Researcher: The target is a RimJ/RimL family protein N-acetyltransferase from Granulicella aggregans, or possibly one domain of it. The site is mostly helical and includes the stretch near its C-terminus.

The target sequence is: MHIRNAKQEDIPHIVRLEHRHEFHTFIGTWPEAKHAKTFADEDSAYLVVEDDEQEVVGYAILLGVASTDQSIELKRVVISAPGQGHGKQLLHFIANRVFNEYKAHRLFLDVYETNPRAKHVYATFGFAVDGVLREAAFRDGHFYSMTLMSILDREYHARHSTGA

The starting binder, an antibody Fv, is: VH: QVQLVQSGAEVKKPGASVKVSCKASGYTFLNHAIHWVRQAPGQGLEYMGWILPKYGLTNYAQKFQGRVTMTRDTSISTVYMEVRRLRSDDTAVYYCATSLENTSVWGQGTLVTVSS VL: DIVMTQSPSSLSASVGDRVTITCRASQNGPIDVHWYQHEPGKAPKLLIYAADLLGGGVTSRFSGSGSGTDFTLTISTLQPEDFATYYCLQVSKNPFTFGGGTKVDIK

The predicted pose of the binder on its target:
Amino acid sequence: MHIRNAKQEDIPHIVRLEHRHEFHTFIGTWPEAKHAKTFADEDSAYLVVEDDEQEVVGYAILLGVASTDQSIELKRVVISAPGQGHGKQLLHFIANRVFNEYKAHRLFLDVYETNPRAKHVYATFGFAVDGVLREAAFRDGHFYSMTLMSILDREYHARHSTGA
Amino acid sequence: QVQLVQSGAEVKKPGASVKVSCKASGYTFLNHAIHWVRQAPGQGLEYMGWILPKYGLTNYAQKFQGRVTMTRDTSISTVYMEVRRLRSDDTAVYYCATSLENTSVWGQGTLVTVSS
Amino acid sequence: DIVMTQSPSSLSASVGDRVTITCRASQNGPIDVHWYQHEPGKAPKLLIYAADLLGGGVTSRFSGSGSGTDFTLTISTLQPEDFATYYCLQVSKNPFTFGGGTKVDIK
Repeated sequence: MHIRNAKQEDIPHIVRLEHRHEFHTFIGTWPEAKHAKTFADEDSAYLVVEDDEQEVVGYAILLGVASTDQSIELKRVVISAPGQGHGKQLLHFIANRVFNEYKAHRLFLDVYETNPRAKHVYATFGFAVDGVLREAAFRDGHFYSMTLMSILDREYHARHSTGA
Repeated sequence: QVQLVQSGAEVKKPGASVKVSCKASGYTFLNHAIHWVRQAPGQGLEYMGWILPKYGLTNYAQKFQGRVTMTRDTSISTVYMEVRRLRSDDTAVYYCATSLENTSVWGQGTLVTVSS
Repeated sequence: DIVMTQSPSSLSASVGDRVTITCRASQNGPIDVHWYQHEPGKAPKLLIYAADLLGGGVTSRFSGSGSGTDFTLTISTLQPEDFATYYCLQVSKNPFTFGGGTKVDIK
């Protein structure tokens, strides 16, 4: 598994991954034009995950990387290829980028109520629940609640003994 | 190379204090907690607490509250762990450790012997 | 504090055996666990982090599994260098706490 900064040519692959049926109730979706605009924004960062055959099998979107509040949103994270710990490895990479490179104070995210597995992964990593965003997402005629979760730099650094 | 180098072995009497140093090199000292772990003879590993050098923020295991103080000197990338009011059951090898991504780095250990 | 109950406390095994070591946390909730190998006279070595991720430079005959309160370290094919004491460490709730250790001896 290899994680790299995204390139403009990755955007169509990201859109295909994002719209796959198995993710429908777990993530929001954007049209390609919105991805292109966000990718070009200096306050945003895109990461791409490649498998051993160099196929794009995941991506992540960070928003607010230049925020004066030093609070970065993990807006989206998608892994399509099944494998031991690929999602955890991506999360560890993201947190390292956020706290050590961007030097943020806070990393936060939303988890759909329909995705208890992701909520468990984030909680185990050290994210705390900030609250519930009641019926904050609308998809296919249904409103979904989302759990707001965050981790602070001091919590990350105390716990980032994921080895040395 | 990431490295933690600890101060040398010490022999103390009950009631005294010991201060063990742990000097870090090869990584961003401020951004990683230094953890302290000890092992008494014939016993398992015992977690003591951590210090985060950036803030001087500490957390101590309940057993050590009030007897252990961890401090740092950021100018020389060094943390210190002091145990006060030593008892014979504080005889142990004391380790400092830090974590970087998917590996751990440990100091060489410091034997502290408490005997009358 | 979260108590990590590790079992067995010791075992005897032969080279080539499959070895399984367990840890159980005393409290429910999201528990994250690391596994360490400790040989006398050396510093501990990280084997597994985040319950099931292989530490850097660690041979793939080591694996971790588990979630909730129950965690397992497995050595698929025991080698001579694997005779050591193994510890789990929970890193979810301060203070972090080690399991009691499992000594793996030559049969």

Modeller: Numbering runs sequentially along each chain, with no antibody scheme applied. Every structure and every verdict on binding here is computed, not measured.

Researcher: What does leucine in place of heavy-chain Thr103 do?

Modeller: The mutant is predicted to bind far more weakly than the starting design. It has no reliable docked structure, and this CDR-H3 threonine has no stable target contact to lose, so the contacts offer no explanation.

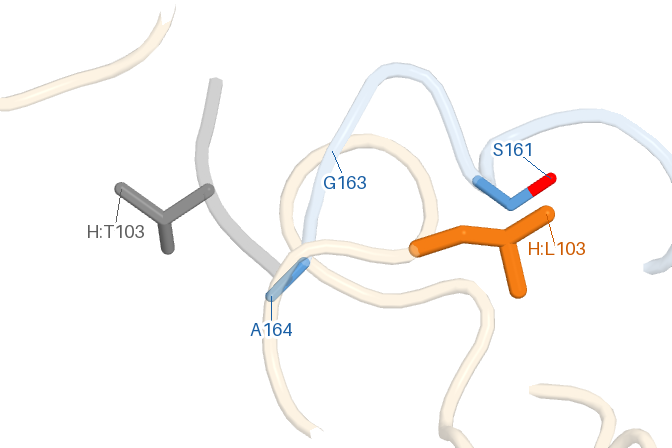
Leucine in place of heavy-chain Thr103, overlaid on the earlier pose near target Ser161, Gly163 and Ala164, with the old side chain gray, the new one orange and target residues blue. Only one of the repeated predictions is pictured each time, with dashes for its possible hydrogen bonds; the description keeps to bonds found in a majority of the models.

Researcher: What about isoleucine in place of heavy-chain Ser99, tryptophan in place of heavy-chain Leu100 and aspartate in place of light-chain Ser92?

Modeller: That comes out far behind in the prediction, with no trustworthy placement. Originally Ser99 rests against the target's Ser161, Leu100 grazes its Gly163, and the Ser92 backbone hydrogen-bonds to its Arg159. Larger side chains may crowd the target's tail, but no single mutation can be blamed.

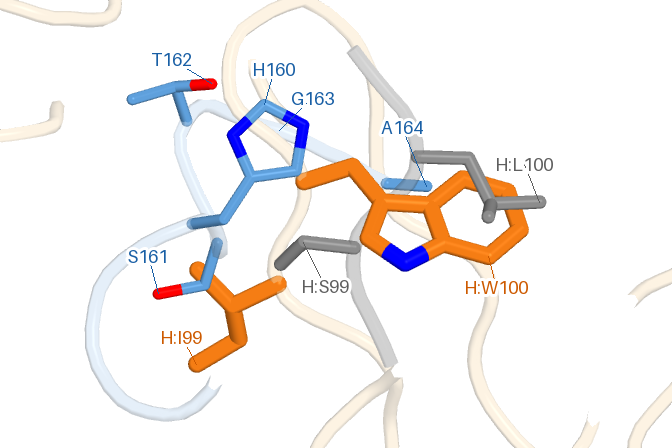
Isoleucine in place of heavy-chain Ser99 and tryptophan in place of Leu100, overlaid on the earlier pose beside target His160 to Ala164.

Researcher: And valine in place of heavy-chain Leu100, with lysine in place of light-chain Ala51 and methionine in place of light-chain Phe96?

Modeller: The combination is predicted to be harmless, though no gain, so the starting design stays. Valine loses a marginal contact, and lysine brings positive charge near the target's Lys88. Methionine meets the target's Thr162 instead of Arg159, while heavy-chain Ala33 and His35 gain hydrogen bonds to target Ser161. Gains and costs may cancel.

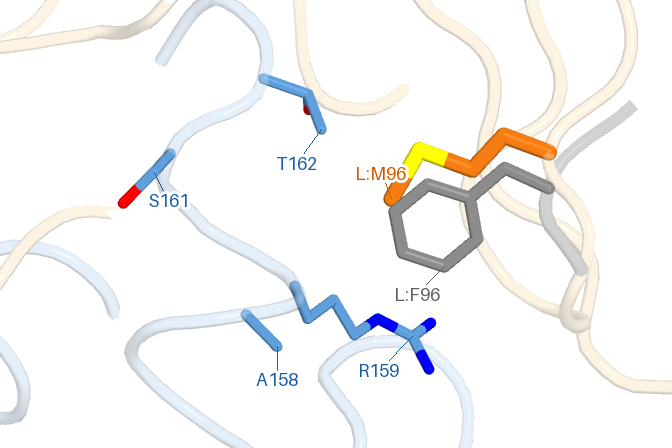
Methionine in place of light-chain Phe96, with target Ala158, Arg159, Ser161 and Thr162.

Researcher: How does serine in place of heavy-chain His32 fare?

Modeller: It is predicted to bind more tightly and becomes the best design so far. In CDR-H1, the histidine only brushes the target's His157, and serine brushes both His157 and Thr162. Next door, heavy-chain Ala33 gains a backbone-to-backbone hydrogen bond with that His157, which suggests that a smaller side chain lets the loop settle closer.

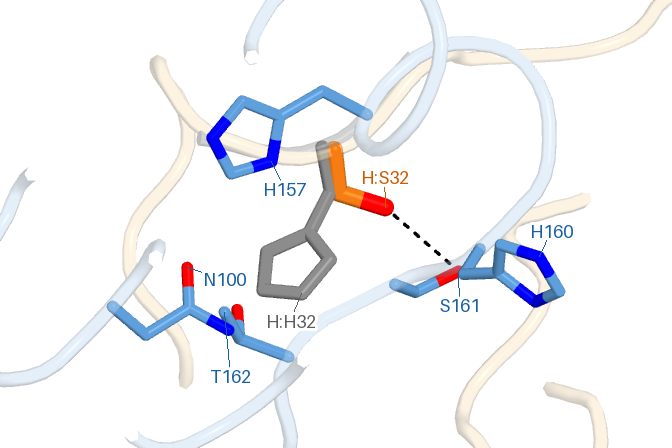
Serine in place of heavy-chain His32, with target Asn100, His157 and Thr162.

Researcher: Keeping that serine, what about threonine in place of heavy-chain Asn102?

Modeller: This is a better predicted binder, and the threonine is carried forward too. Neither residue holds a steady contact with the target. However, neighbouring heavy-chain Glu101 now hydrogen-bonds to the target's His92 and His160 and lies against the latter. Threonine's branched side chain may favor a CDR-H3 shape that presents the glutamate well.

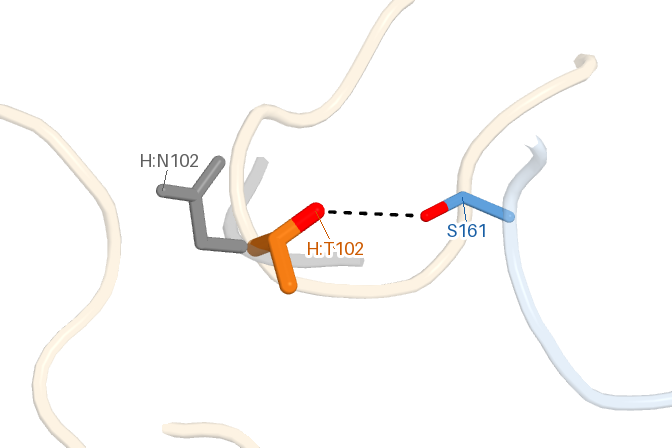
Threonine in place of heavy-chain Asn102, with target Ser161.

Researcher: What happens with lysine in place of heavy-chain Ser32?

Modeller: We get a poorer predicted binder than the best design so far. Serine by now sits against the target's Thr162, whereas lysine contacts its Ser161. With histidine also trailing serine, the position seems to prefer something small.

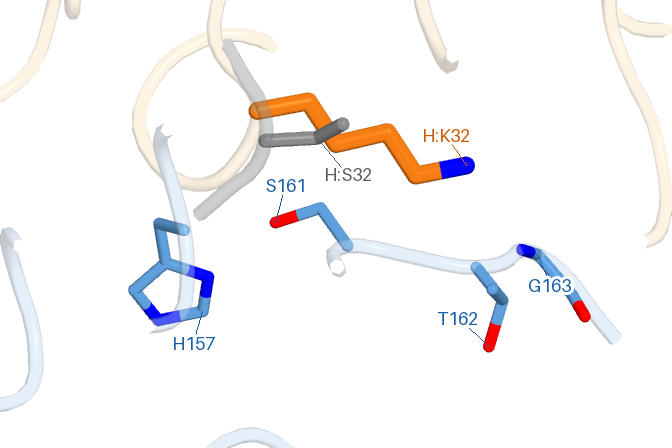
Lysine in place of heavy-chain Ser32, with target His157, Ser161 and Thr162.

Researcher: Take arginine in place of heavy-chain Asn31, glutamate in place of light-chain Asp32 and serine in place of light-chain Val91.

Modeller: Together they are predicted to be very harmful. Arginine keeps the asparagine's contacts with the target's His157, adding a salt bridge to its Asp153 and a hydrogen bond to its Phe99 backbone. But the target's Arg159 loses both the Asp32 salt bridge and the Val91 backbone hydrogen bond, and heavy-chain Glu101 lets go of target His92. Those losses plausibly outweigh the additions.

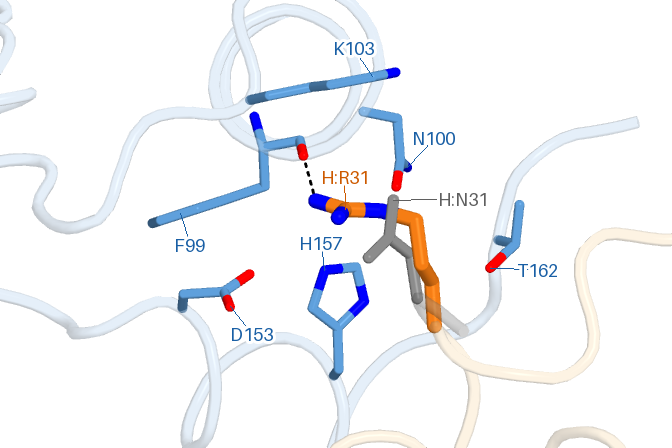
Arginine in place of heavy-chain Asn31, with target Phe99, Asp153 and His157.

Researcher: And arginine in place of heavy-chain Tyr27, isoleucine in place of light-chain Pro30 and glycine in place of light-chain Asp32?

Modeller: Expect a much weaker binder, for which no dependable pose emerges. Tyr27 hardly reaches the target's Thr162, but Pro30 covers its Ala123 and Thr124, and Asp32 pairs with its Arg159. Trading away a rigid proline and a charge could loosen CDR-L1, though the effects cannot be separated.

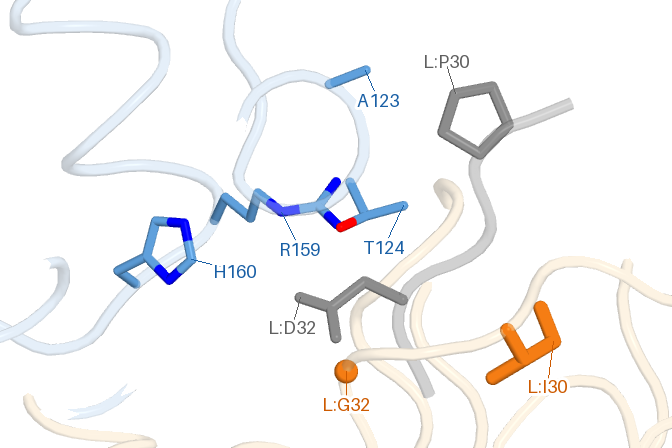
Isoleucine in place of light-chain Pro30 and glycine in place of Asp32, with target Ala123, Thr124 and Arg159.

Researcher: What does tyrosine in place of heavy-chain Glu101 give?

Modeller: It comes out behind in the prediction. Tyrosine lies against the target's His92 and Ser161 and hydrogen-bonds to the backbone of its Phe93 and Thr162, but the glutamate's bonds to target His92 and His160 go. The backbone bond to target Arg159 also shifts from light-chain Val91 to Ser92. A carboxylate seems to suit these histidines better than an aromatic ring.

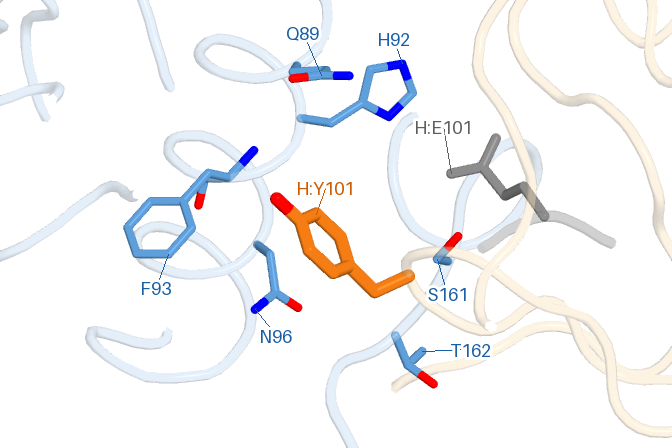
Tyrosine in place of heavy-chain Glu101, with the old binder overlaid on the new pose near target His92, Phe93, Ser161 and Thr162.

Researcher: Suppose the heavy chain has arginine in place of Asn31, tyrosine in place of Ser32 and aspartate in place of Glu101.

Modeller: That mutant is predicted to bind much more weakly. Arginine reaches the target's Phe99 backbone but drops the contacts with its His157. Tyrosine touches target His157 and Thr162 and bonds to target Asn100, while aspartate keeps target His160 and exchanges His92 for Ser161. Heavy-chain Lys54 loses its salt bridge to target Asp153. Bulk in CDR-H1 may be the trouble, but this mutant does not isolate it.

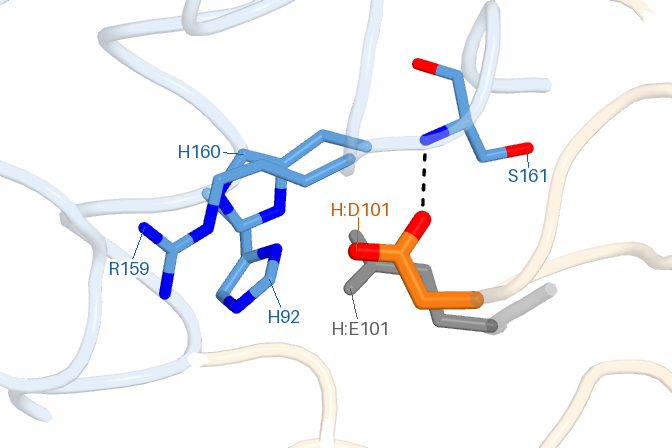
Aspartate in place of heavy-chain Glu101, with target His92, His160 and Ser161.

Researcher: Also in the heavy chain, what about methionine in place of Tyr27, aspartate in place of Leu57 and asparagine in place of Thr102?

Modeller: The set is predicted to be harmful. Position 27 remains peripheral, and aspartate, despite its opposite charge, only skims the target's Arg154, where leucine fits snugly. The bonds from heavy-chain Ala33 to target His157 and heavy-chain Glu101 to target His92 vanish. The latter loss fits with undoing the threonine mutation.

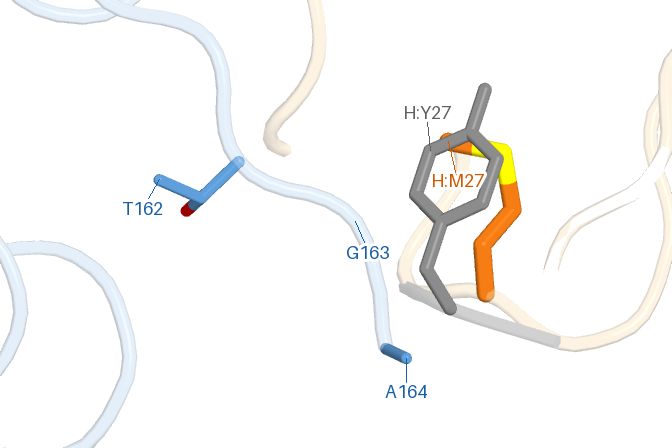
Methionine in place of heavy-chain Tyr27, with target Thr162, Gly163 and Ala164.

Researcher: How about histidine in place of heavy-chain Tyr55, glycine in place of light-chain Ser92 and leucine in place of light-chain Phe96?

Modeller: The prediction puts this far behind. Histidine gives up the tyrosine's hydrogen bond to the target's Asp153 and its contact with target Arg154. Glycine, like serine, only grazes target Arg159, and leucine loses a faint contact. The heavy-chain Lys54 salt bridge and the light-chain Asp32 contact with target Thr124 also go. New CDR-H3 contacts with target Ser161 apparently cannot offset such scattered losses.

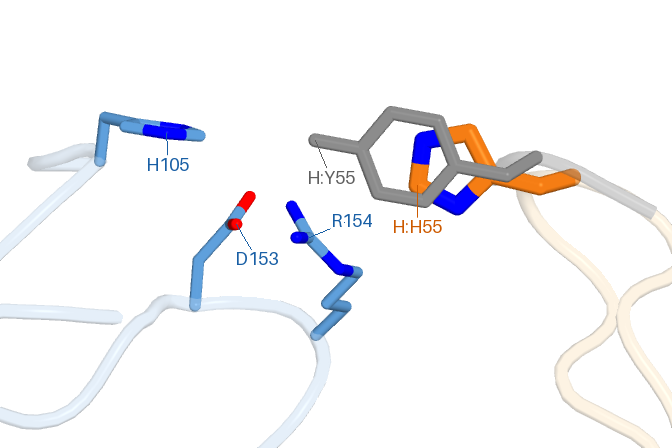
Histidine in place of heavy-chain Tyr55, with target Asp153 and Arg154.

Researcher: And tryptophan in place of heavy-chain Tyr27, asparagine in place of heavy-chain Tyr55 and lysine in place of light-chain Leu53?

Modeller: This is a far poorer predicted binder, lacking a credible docked arrangement. Tyr27 contributes little contact, Tyr55 bonds to the target's Asp153, and Leu53 nestles against its Gly85, Lys88 and Gln89. A lysine beside that target lysine could be repelled, although this is only an inference from a combined change.

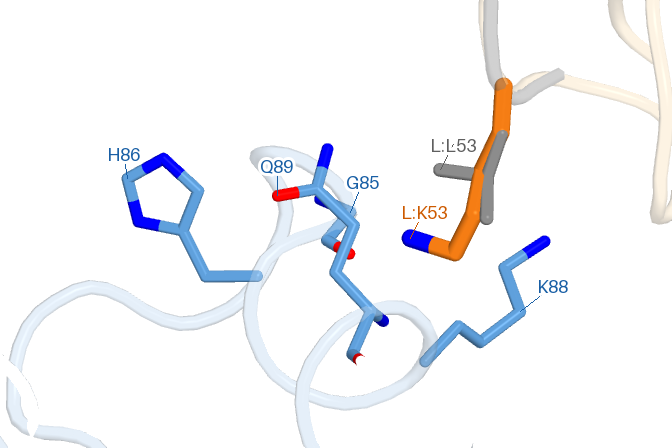
Lysine in place of light-chain Leu53, overlaid on the earlier pose near target Gly85, Lys88 and Gln89.

Researcher: What if the heavy chain has glutamine in place of Tyr55, glycine in place of Ser99 and aspartate in place of Glu101?

Modeller: It is expected to be a stronger binder, and all three mutations enter the best design so far. Glutamine loses the bond to the target's Asp153, so that bond is dispensable here. Glycine, like serine, just brushes target Ser161. Aspartate gives up target His92 but keeps His160 and bonds to both side chain and backbone of Ser161.

Heavy-chain Thr102 now meets target His92, heavy-chain Thr103 bonds through its backbone to target Ser161, and heavy-chain Leu52 reaches target Ala158. A shorter acid and a flexible glycine may fit CDR-H3 more closely to the tail, but the credit belongs to the set.

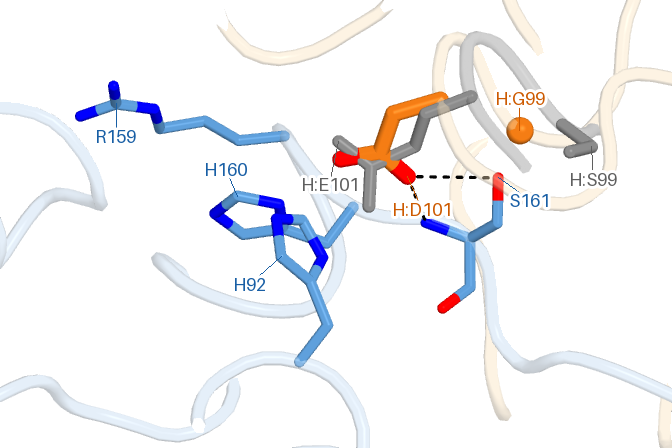
Glycine in place of heavy-chain Ser99 and aspartate in place of Glu101, with target His92, His160 and Ser161.

Researcher: From there, what about serine in place of heavy-chain Asp101, lysine in place of light-chain Tyr49 and serine in place of light-chain Ala50?

Modeller: Predicted binding is much weaker. The aspartate's network shrinks to a bond with the target's His160 backbone, and lysine loses the tyrosine's contact with target His92. Ser50 keeps the backbone bond to target Lys88 and adds one to His92, which seems too little. The new Thr102 and Thr103 contacts in the heavy chain disappear, as does the light-chain Asp32 salt bridge.

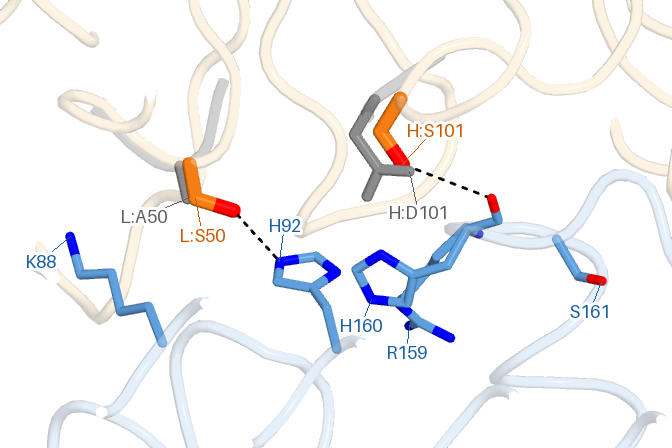
Serine in place of heavy-chain Asp101 and of light-chain Ala50, with target Lys88, His92, His160 and Ser161.

Researcher: What does glutamine in place of light-chain Ser92 do?

Modeller: It comes out about level in the prediction and is not kept. Serine lightly touches the target's Thr124 and Arg159, whereas glutamine hydrogen-bonds to its Ala123 backbone. Such a bond may merely replace one with water.

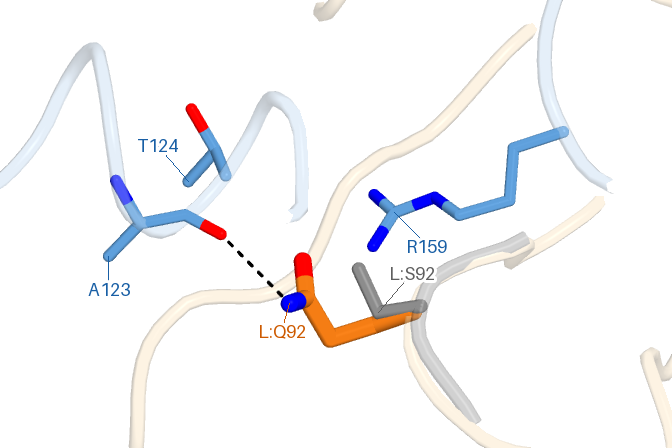
Glutamine in place of light-chain Ser92, with target Ala123, Thr124 and Arg159.

Researcher: And serine in place of light-chain Tyr49?

Modeller: The mutant is expected to be a weaker binder. This framework tyrosine rests against the target's His92, which serine does not reach, and light-chain Leu53 also loses touch with target Gln89. The ring probably both covers the histidine and supports the leucine.

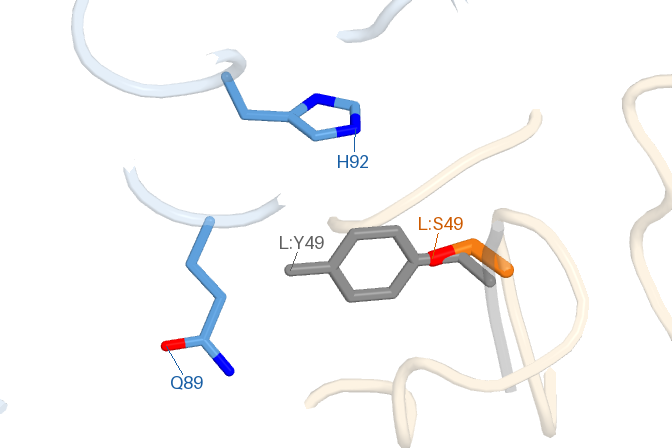
Serine in place of light-chain Tyr49, with target Gln89 and His92.

Researcher: Which design is best overall?

Modeller: The one with heavy-chain Ser32, Gln55, Gly99, Asp101 and Thr102 and the original light chain. It is predicted to bind far more tightly than the start, with a confidently modelled interface.

Its sequence is: VH: QVQLVQSGAEVKKPGASVKVSCKASGYTFLNSAIHWVRQAPGQGLEYMGWILPKQGLTNYAQKFQGRVTMTRDTSISTVYMEVRRLRSDDTAVYYCATGLDTTSVWGQGTLVTVSS VL: DIVMTQSPSSLSASVGDRVTITCRASQNGPIDVHWYQHEPGKAPKLLIYAADLLGGGVTSRFSGSGSGTDFTLTISTLQPEDFATYYCLQVSKNPFTFGGGTKVDIK

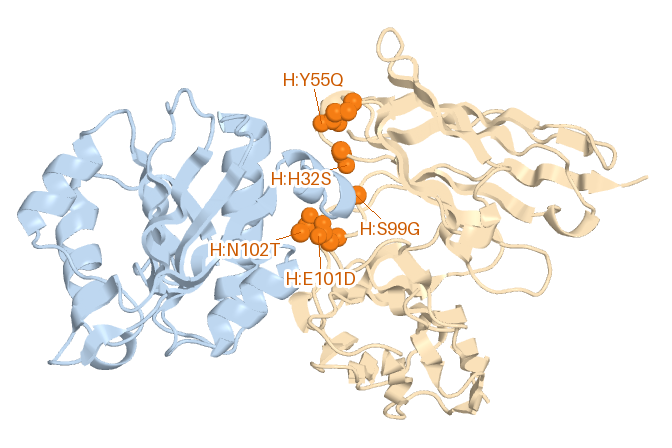
The final complex, with the target pale blue, the binder pale orange and side chains that differ from the start as orange spheres.

Researcher: So what does this target want from a binder?

Modeller: The predictions favor a close fit along its C-terminal stretch. In the heavy chain, that means a small residue at 32, with the backbones of 31 and 33 bonding to target His157. It also means an acid at 101 for target His160 and Ser161, threonine at 102 and 103, and, in the best combination, glycine at 99. Heavy-chain Trp50, Leu52 and Leu57 supply hydrophobic cover over target Arg154, His157 and Ala158.

In the light chain, the favored design keeps aromatic Tyr49 against target His92, Leu53 against target Gly85, Lys88 and Gln89, and Pro30 over target Ala123 and Thr124. Light-chain Asp32 and Asp52 pair with target Arg159 and Lys88 respectively, though neither is tested alone.

The predictions argue against large side chains at heavy-chain 32, tyrosine at heavy-chain 101, leucine at heavy-chain 103 and serine at light-chain 49. Less certainly, since the evidence comes from combined mutations, they discourage crowding the target's tail or giving up the hold on its Arg159 for new polar contacts elsewhere.